Interviewer: The target is the restriction system protein Mrr-like N-terminal domain-containing protein from the Parcubacteria group.

Target sequence: MDNTNFEQKILERMSALEQRVDKLENGGSKTVNAHGVAKKLSIKEFIMTKKLDDDVKRTLAIAYFIEHMENTKPFNTEDLKKAFRLAKISLPLNINDKINMNIRVGRIMEAEEKKDSKKAWELTATGETFVENELNK

Starting minibinder sequence: GPLGPEERIDEELRREEEERDRLYRMAAPELPEEPLTLEEAEEMAEETVEALPPKAKKVIKEQIKDNWDDMSENKQLFFAAVYMLLKAQ

Predicted starting complex, target first:
């Protein structure tokens, strides 16, 4: 990303504070109706089967779960944050940093299109295999 | 036995993650929930940047950019001030 473009975002944000424009904009999400579907593996039960000793691995495993068990593909940072909360796992200090580290080793890739006006990602086959085969207790 | 290639990659990644988190934690104090004024954010940022080691400059600037859109208003104001101070060095 160009540092000049980011610096312009910073200046615009500081300027906006002088005007105090407070906007809450969001598409509503669909209500999720929990039908009594039998035995859905919870995110917490799934995470307990995995050996997750750092936030890079925790982020990858959670992304795998929402992609495969909740059909959330692609995912953005809000999808991941919600999943961390449901799993009752502390959110990484900088979740984007953990996503980028997973991209660097080829386990996550950027999706072709944004989701909800944010960058979105998906697991690669390498990432899926890693979660399935290398992260088990 | 020595680490295989894939285990070596993951060990290096874990070590790097620990260092990046340590540096980010130095730059990310607890912020109040009440809206910060620009002056308050700048004062907190000055104290924060003064305490950072020189090697944190690049890492912290990258992490601010990466996380910008996910920050609260207070965090954006604080980290904007941090970024501009680090840029000025």
């Amino acid at each position: 990303m160009d540092n000049t473009n980011f610096e312009q975002k910073i200046l615009e944000r500081m300027s906006a504070l002088e005007q105090r424009v407070d906007k809450l904009e969001n598409g509503g999400s669909k209500t999720v109706n929990a039908h009594g579907v039998a035995k859905k593996l919870s995110i917490k039960e799934f995470i307990m089967t995995k050996k997750l000793d750092d936030d890079v691995k925790r982020t990858l495993a959670i992304a795998y779960f929402i992609e495969h068990m909740e059909n959330t593909k692609p995912f953005n940072t809000e999808d991941l944050k919600k999943a961390f909360r449901l799993a009752k796992i502390s959110l990484p200090l900088n979740i984007n940093d953990k996503i980028n580290m997973n991209i660097r080793v080829g386990r996550i890739m950027e999706a072709e299109e944004k989701k909800d006006s944010k960058k979105a990602w998906e697991l690669t086959a390498t990432g899926e295999t890693f979660v399935e085969n290398e992260l088990n207790k | 036995g020595p680490l295989g290639p894939e285990e070596r990659i993951d060990e290096e990644l874990r070590r790097e993650e620990e260092e990046r988190d340590r540096l980010y934690r130095m730059a990310a104090p607890e912020l109040p929930e009440e809206p910060l004024t620009l002056e308050e954010a700048e004062e907190m940022a000055e104290e924060t940047v003064e305490a950072l080691p020189p090697k944190a400059k690049k890492v912290i600037k990258e992490q601010i950019k990466d996380n910008w859109d996910d920050m609260s208003e207070n965090k954006q104001l604080f980290f904007a001030a941090v970024y501009m101070l680090l840029k000025a060095q």

Designer: All the structures and binding outcomes here are computed predictions, not measurements.

Interviewer: The first trial is K65→A. In the binder's third helix, K65 hydrogen-bonds to target N3 and rests against target F6. Is the variant predicted to outperform the starting sequence?

Designer: No, they perform alike. Alanine keeps the F6 contact without the hydrogen bond, so that bond probably adds little. The parent sequence, meaning the best so far, stays unchanged.

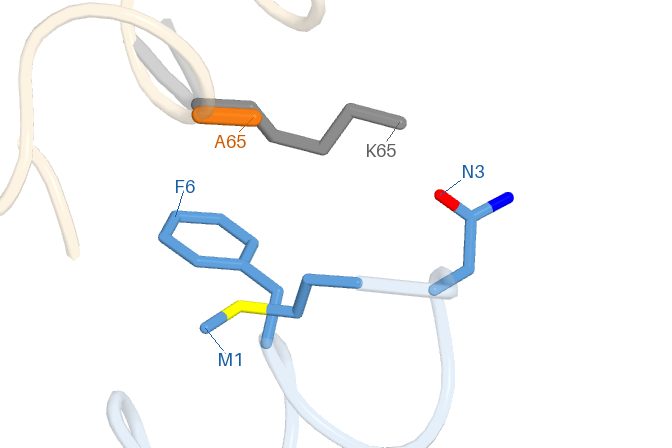
Close-up of K65→A near target M1, N3 and F6, with the old side chain gray, the new one orange and target residues blue. Only one of the repeated predictions is pictured each time, with dashes for its possible hydrogen bonds; a bond that most other predictions lack is treated as absent in the text.

Interviewer: Rate E16→S/Q63→M. E16, in helix 1, lies against target M101 and forms a salt bridge with R104. Q63, in helix 3, hydrogen-bonds to target N94 and D97.

Designer: Most likely harmful to predicted binding. Serine hardly reaches M101 or R104, and methionine only grazes N94. Either loss of polar contacts could be responsible.

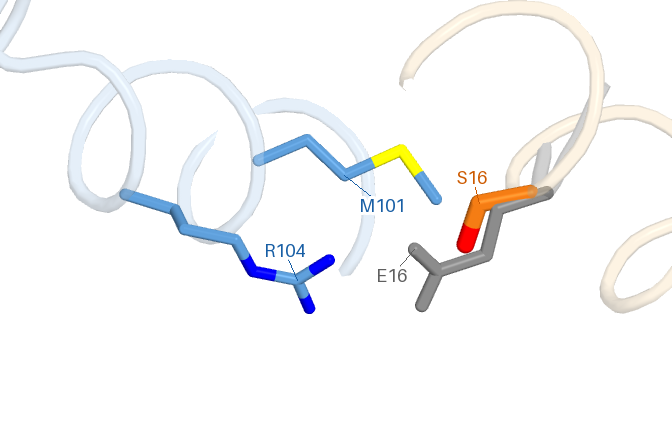
Close-up of E16→S with target M101 and R104.

Interviewer: R20→V/Q63→N changes that glutamine and a helix 1 arginine, which pairs with target D97 and leans on M101. True or false: the variant is predicted to bind less tightly than the parent sequence.

Designer: True, far less tightly, and no reliable bound arrangement emerges. Valine cannot form the salt bridge and asparagine has a shorter reach, but their effects can't be separated.

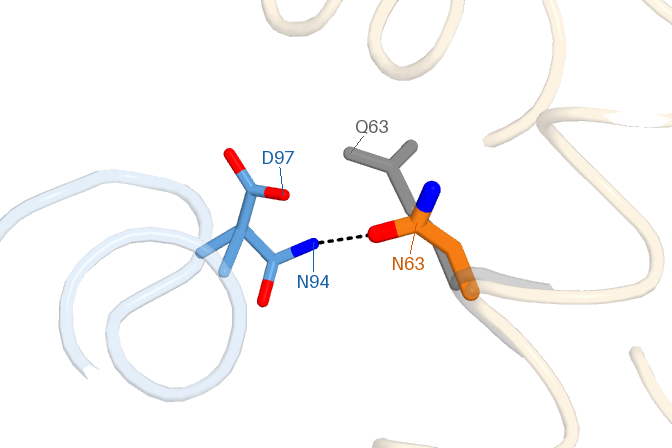
Close-up of Q63→N with target N94 and D97.

Interviewer: Is binding predicted to improve with R25→I/A80→V? R25 touches target L93, while A80, in helix 4, sits against target I10 and M14.

Designer: No, it gets worse. Isoleucine still meets L93, but valine keeps only M14, and binder W68 loses target F6 and I10. The branched valine may crowd this hydrophobic patch, though it isn't tried alone.

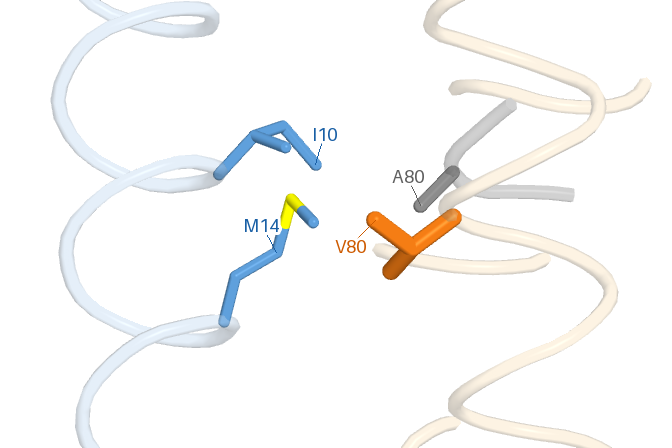
Close-up of A80→V with target I10 and M14.

Interviewer: Describe the change in predicted affinity from K65→Q/F79→Y. K65 meets target N3 and F6, and F79, in helix 4, makes no lasting target contact.

Designer: Predicted affinity rises, and this becomes the parent sequence. Neither new residue touches the target consistently, so the contacts don't explain the gain or say which substitution matters.

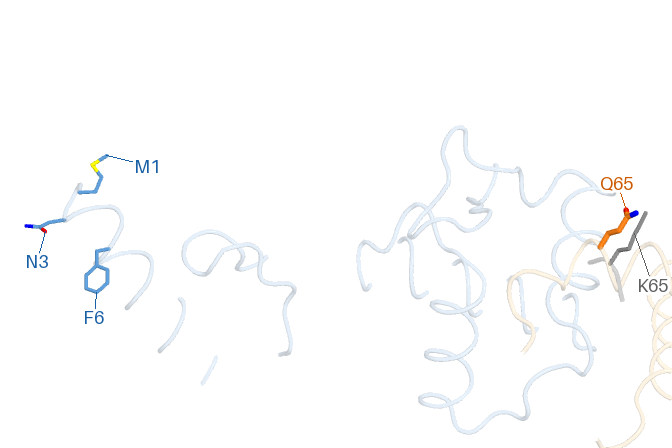
Close-up of K65→Q with target M1, N3 and F6.

Interviewer: I9, in helix 1, now rests on target V105. Should I9→V outperform the parent sequence?

Designer: No, they are predicted to perform alike. Valine still reaches V105, so isoleucine's extra carbon seems dispensable. I9 stays.

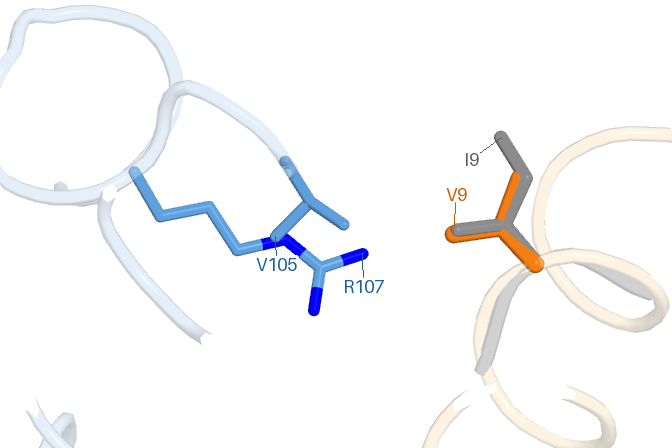
Close-up of I9→V with target V105 and R107.

Interviewer: Rate E16→A/N67→I. E16 contacts target M101 and R104, and N67, in helix 3, hydrogen-bonds to target N94 and N96.

Designer: Most likely very harmful, with no dependable complex predicted. Neither new side chain can hydrogen-bond or carry charge, which may cost polar contacts at both sites.

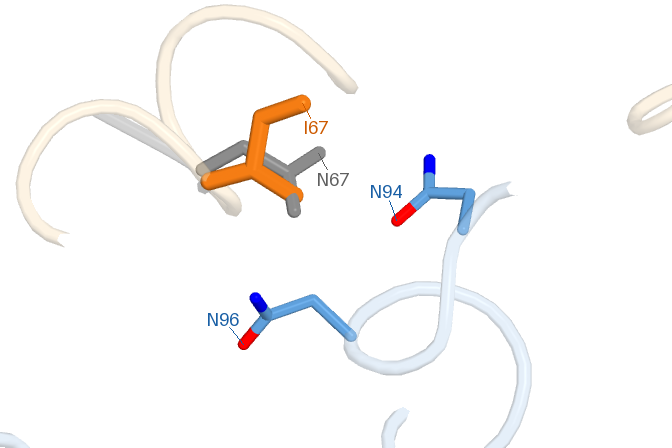
Close-up of N67→I with target N94 and N96.

Interviewer: D10→A/R14→L changes two helix 1 residues, which form salt bridges with target R107 and D53 respectively. True or false: predicted binding is weaker.

Designer: True, much weaker, and the binder has no clear placement. Removing both charge pairs is a plausible cause, though their shares are unknown.

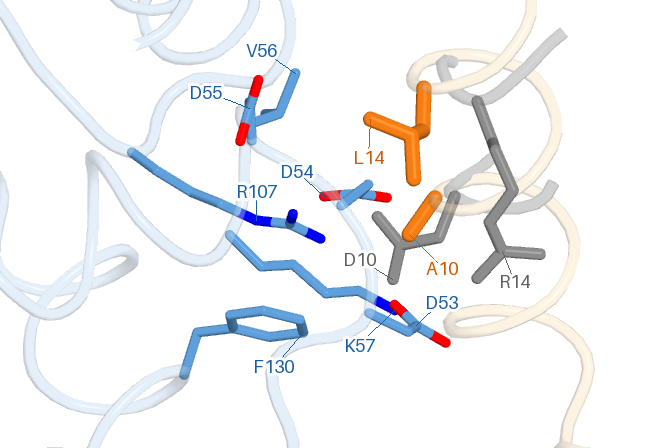
Close-up of D10→A/R14→L with target residues including D53, K57, R107 and F130.

Interviewer: Is predicted binding better with R20→Y/N67→H? R20 contacts target D97 and M101, and N67 bonds to target N94 and N96.

Designer: No, far worse, without a convincing bound structure. Both rings can hydrogen-bond, but tyrosine lacks the positive charge and histidine may not reproduce asparagine's geometry.

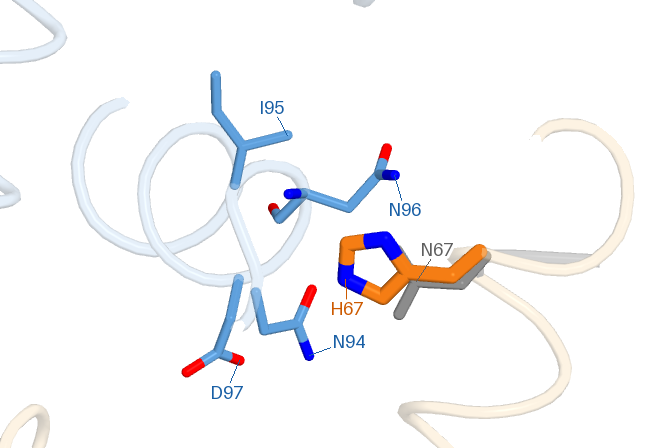
Close-up of N67→H with target N94, N96 and D97.

Interviewer: What happens to predicted affinity with E33→D/Q63→Y? E33 is in a loop with no persistent target contact, and Q63 now only brushes target N94 and D97.

Designer: It holds steady, so the parent sequence stands. D33 makes no regular contact either. Tyrosine settles against N94, and binder Y24 gains hydrogen bonds to target N94 and D97, while binder D66 and D70 each lose one. Those changes may cancel.

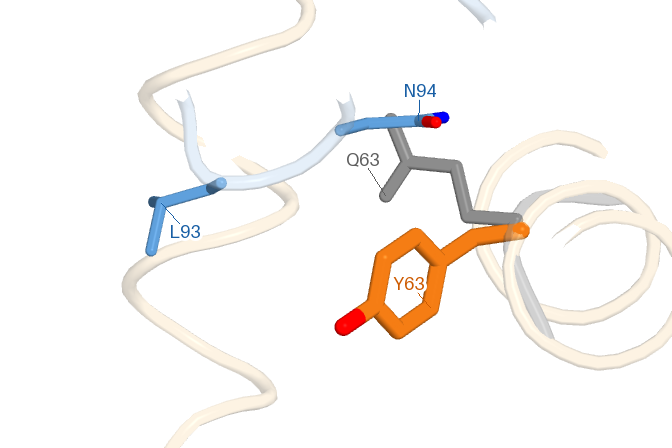
Close-up of Q63→Y with target L93 and N94.

Interviewer: D10→L replaces the aspartate paired with target R107. Is it expected to outperform the parent sequence?

Designer: No, it underperforms badly. Leucine lies against target F130, but the R107 salt bridge is gone, as is the one from binder R14 to target D53. Hydrophobic contact apparently can't replace the charge here, which also fits the alanine result.

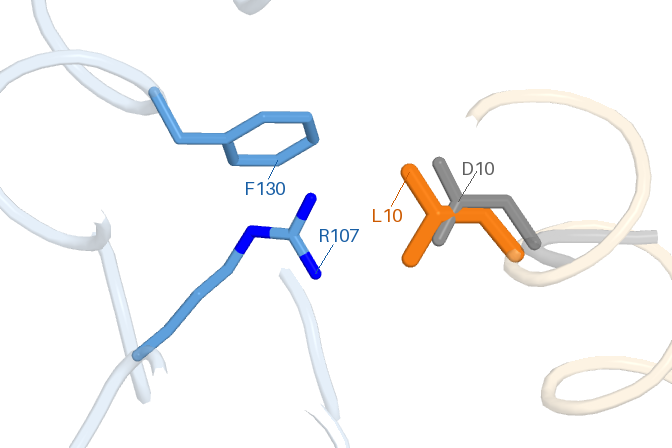
Close-up of D10→L with target R107 and F130.

Interviewer: Rate L13→I/R25→K. Both sit in helix 1, L13 against target M101 and V105, and R25 against target L93.

Designer: Harmful, the prediction suggests. Lysine keeps L93, but isoleucine trades M101 for V56, and binder R20 also loses M101. Leaving that methionine less covered may be the cost, although a role for lysine can't be excluded.

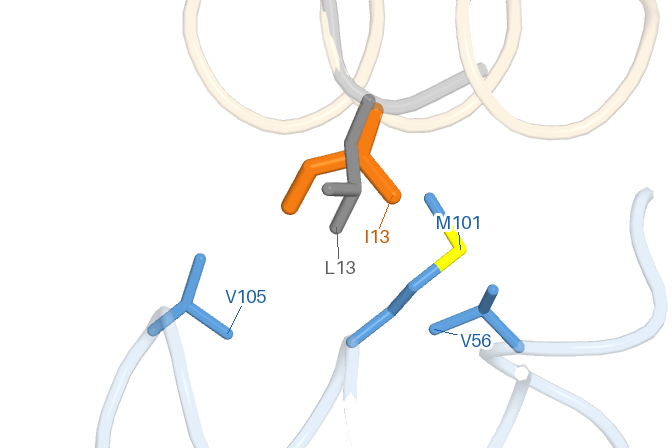
Close-up of L13→I with target V56, M101 and V105.

Interviewer: E16→D shortens the side chain that meets target M101 and R104. True or false: it is predicted to bind less tightly.

Designer: False; binding is roughly equal. Aspartate keeps both the packing and the salt bridge, so charge seems to matter more than length. E16 is retained.

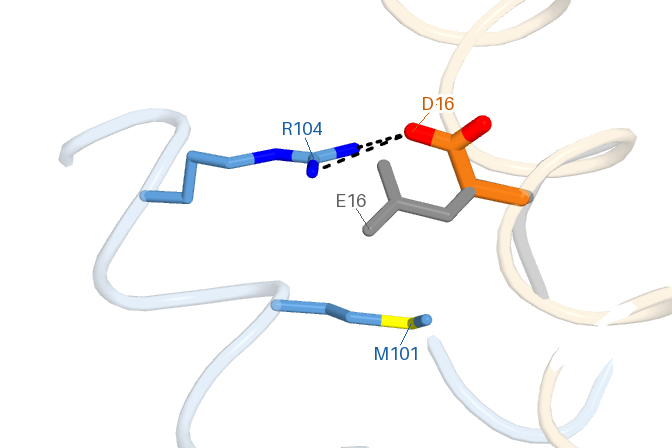
Close-up of E16→D with target M101 and R104.

Interviewer: Does R20→A/D66→N give better predicted binding? R20 contacts target D97 and M101, and D66, in helix 3, hydrogen-bonds to target N100.

Designer: No, much worse. Alanine scarcely reaches D97 or M101, and asparagine just skims N96 and N100. All three R20 replacements fare very poorly, which points to the arginine, but each comes with a second substitution.

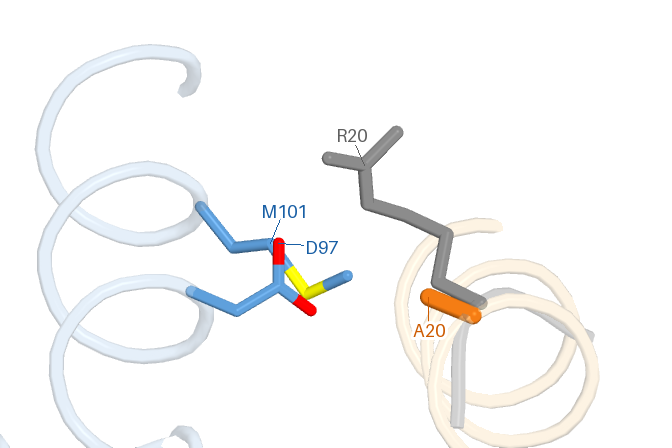
Close-up of R20→A with target D97 and M101.

Interviewer: V59, in helix 3, has no stable contact with the target. Describe the change in predicted affinity from V59→F.

Designer: Predicted affinity rises sharply, making this the parent sequence. The ring only grazes target D97, while binder Q63 gains a hydrogen bond to target N94 and binder R20 loses its packing against D97. That hardly explains so large a gain. Phenylalanine might brace the binder's helices, but that is a guess.

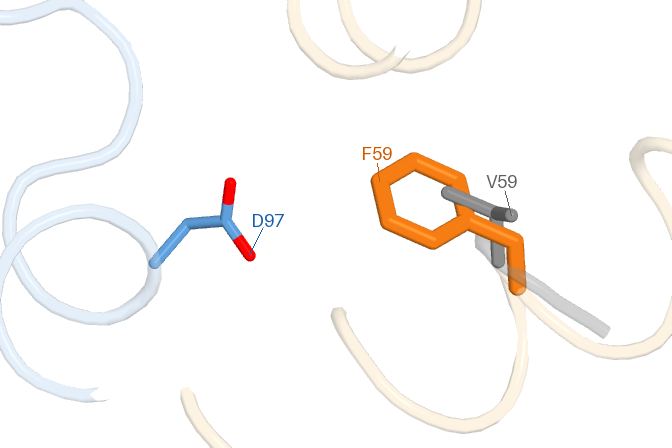
Close-up of V59→F with target D97.

Interviewer: Is L38→W/N67→D predicted to outperform the parent sequence? L38, in helix 2, lightly touches target M14 and L17, and N67 bonds to target N94 and N96.

Designer: No, it underperforms. Tryptophan makes firmer contact with M14, while aspartate holds N96 but loses N94. Aspartate lacks the amide's hydrogen-bond donor, which may matter, but tryptophan's bulk could also be at fault.

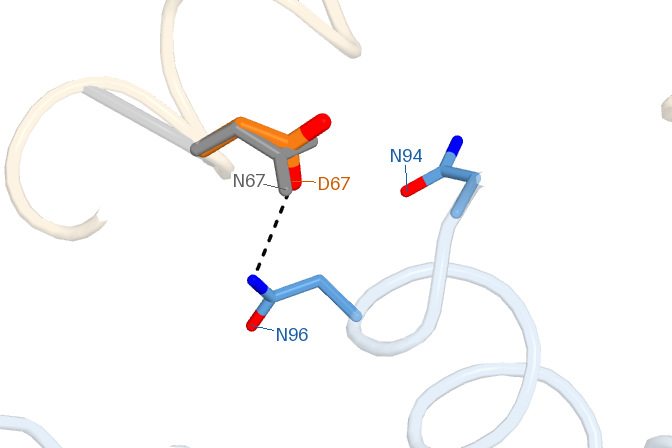
Close-up of N67→D with target N94 and N96.

Interviewer: Rate D21→L/E73→Y. D21, in helix 1, pairs with target K98 but lies near the like-charged D55 and D97. E73, in helix 4, rests on target R13.

Designer: Very harmful to predicted binding, most likely. Leucine shifts to target L93 and tyrosine to target L17, while binder E17 and N67 each lose a hydrogen bond. The new hydrophobic contacts and any relief from repulsion seem too little to offset the lost polar ones.

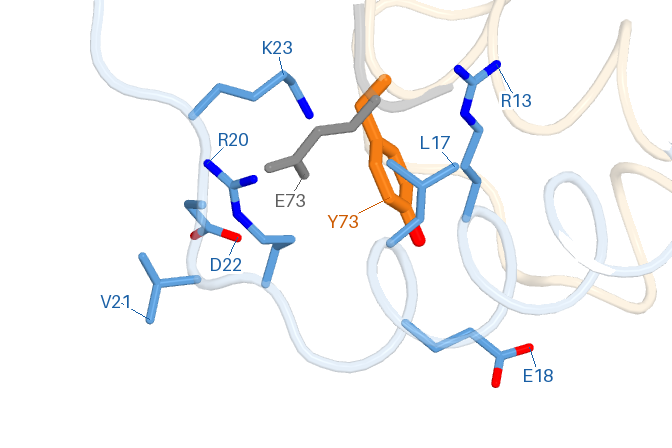
Close-up of E73→Y with target residues including R13 and L17.

Interviewer: E33→K reverses the charge of the loop residue that has no regular target contact. True or false: predicted binding weakens.

Designer: False; it stays about the same. Lysine doesn't engage the target either, which probably explains why the position tolerates either charge. It isn't carried forward.

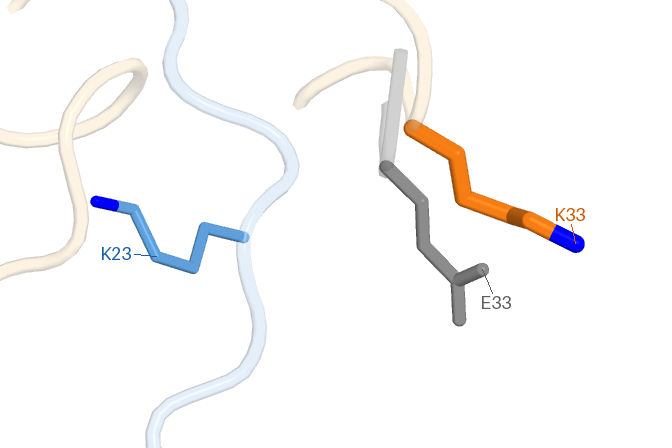
Close-up of E33→K with target K23.

Interviewer: Which design is best overall?

Designer: The one carrying V59→F/K65→Q/F79→Y, predicted to bind far better than the start, with a confidently modelled interface.

Its sequence is: GPLGPEERIDEELRREEEERDRLYRMAAPELPEEPLTLEEAEEMAEETVEALPPKAKKFIKEQIQDNWDDMSENKQLFYAAVYMLLKAQ

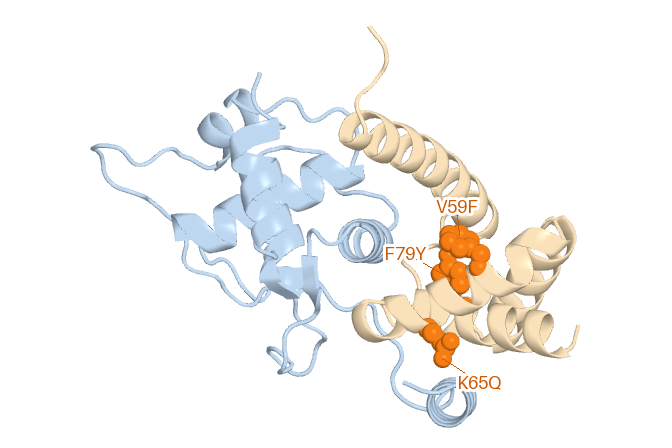
The whole final complex, with the target pale blue, the binder pale orange and the side chains that differ from the start as orange spheres.

Interviewer: What does this target want from a binder?

Designer: The predictions favor matched charges along binder helix 1: an acid at 10 for target R107, either acid at 16 for R104, E17 and D21 for K98, and arginine at 20 for D97. Between them, binder L13 covers target M101 and V105, and position 9 accepts isoleucine or valine.

In helix 3, they favor binder N67 hydrogen-bonding to target N94 and N96, and binder D66 to target N100. Binder I64, W68, a small A80, Y83 and M84 cover the hydrophobic patch of target F6, I10 and M14. Phenylalanine at 59 and the Q65/Y79 pair are favored despite little direct contact, while position 33 is permissive.

The main thing to avoid is trading salt bridges or hydrogen bonds for hydrophobic contact. That is clearest at D10, since the warnings about R20, D21, N67 and the other positions come from paired substitutions.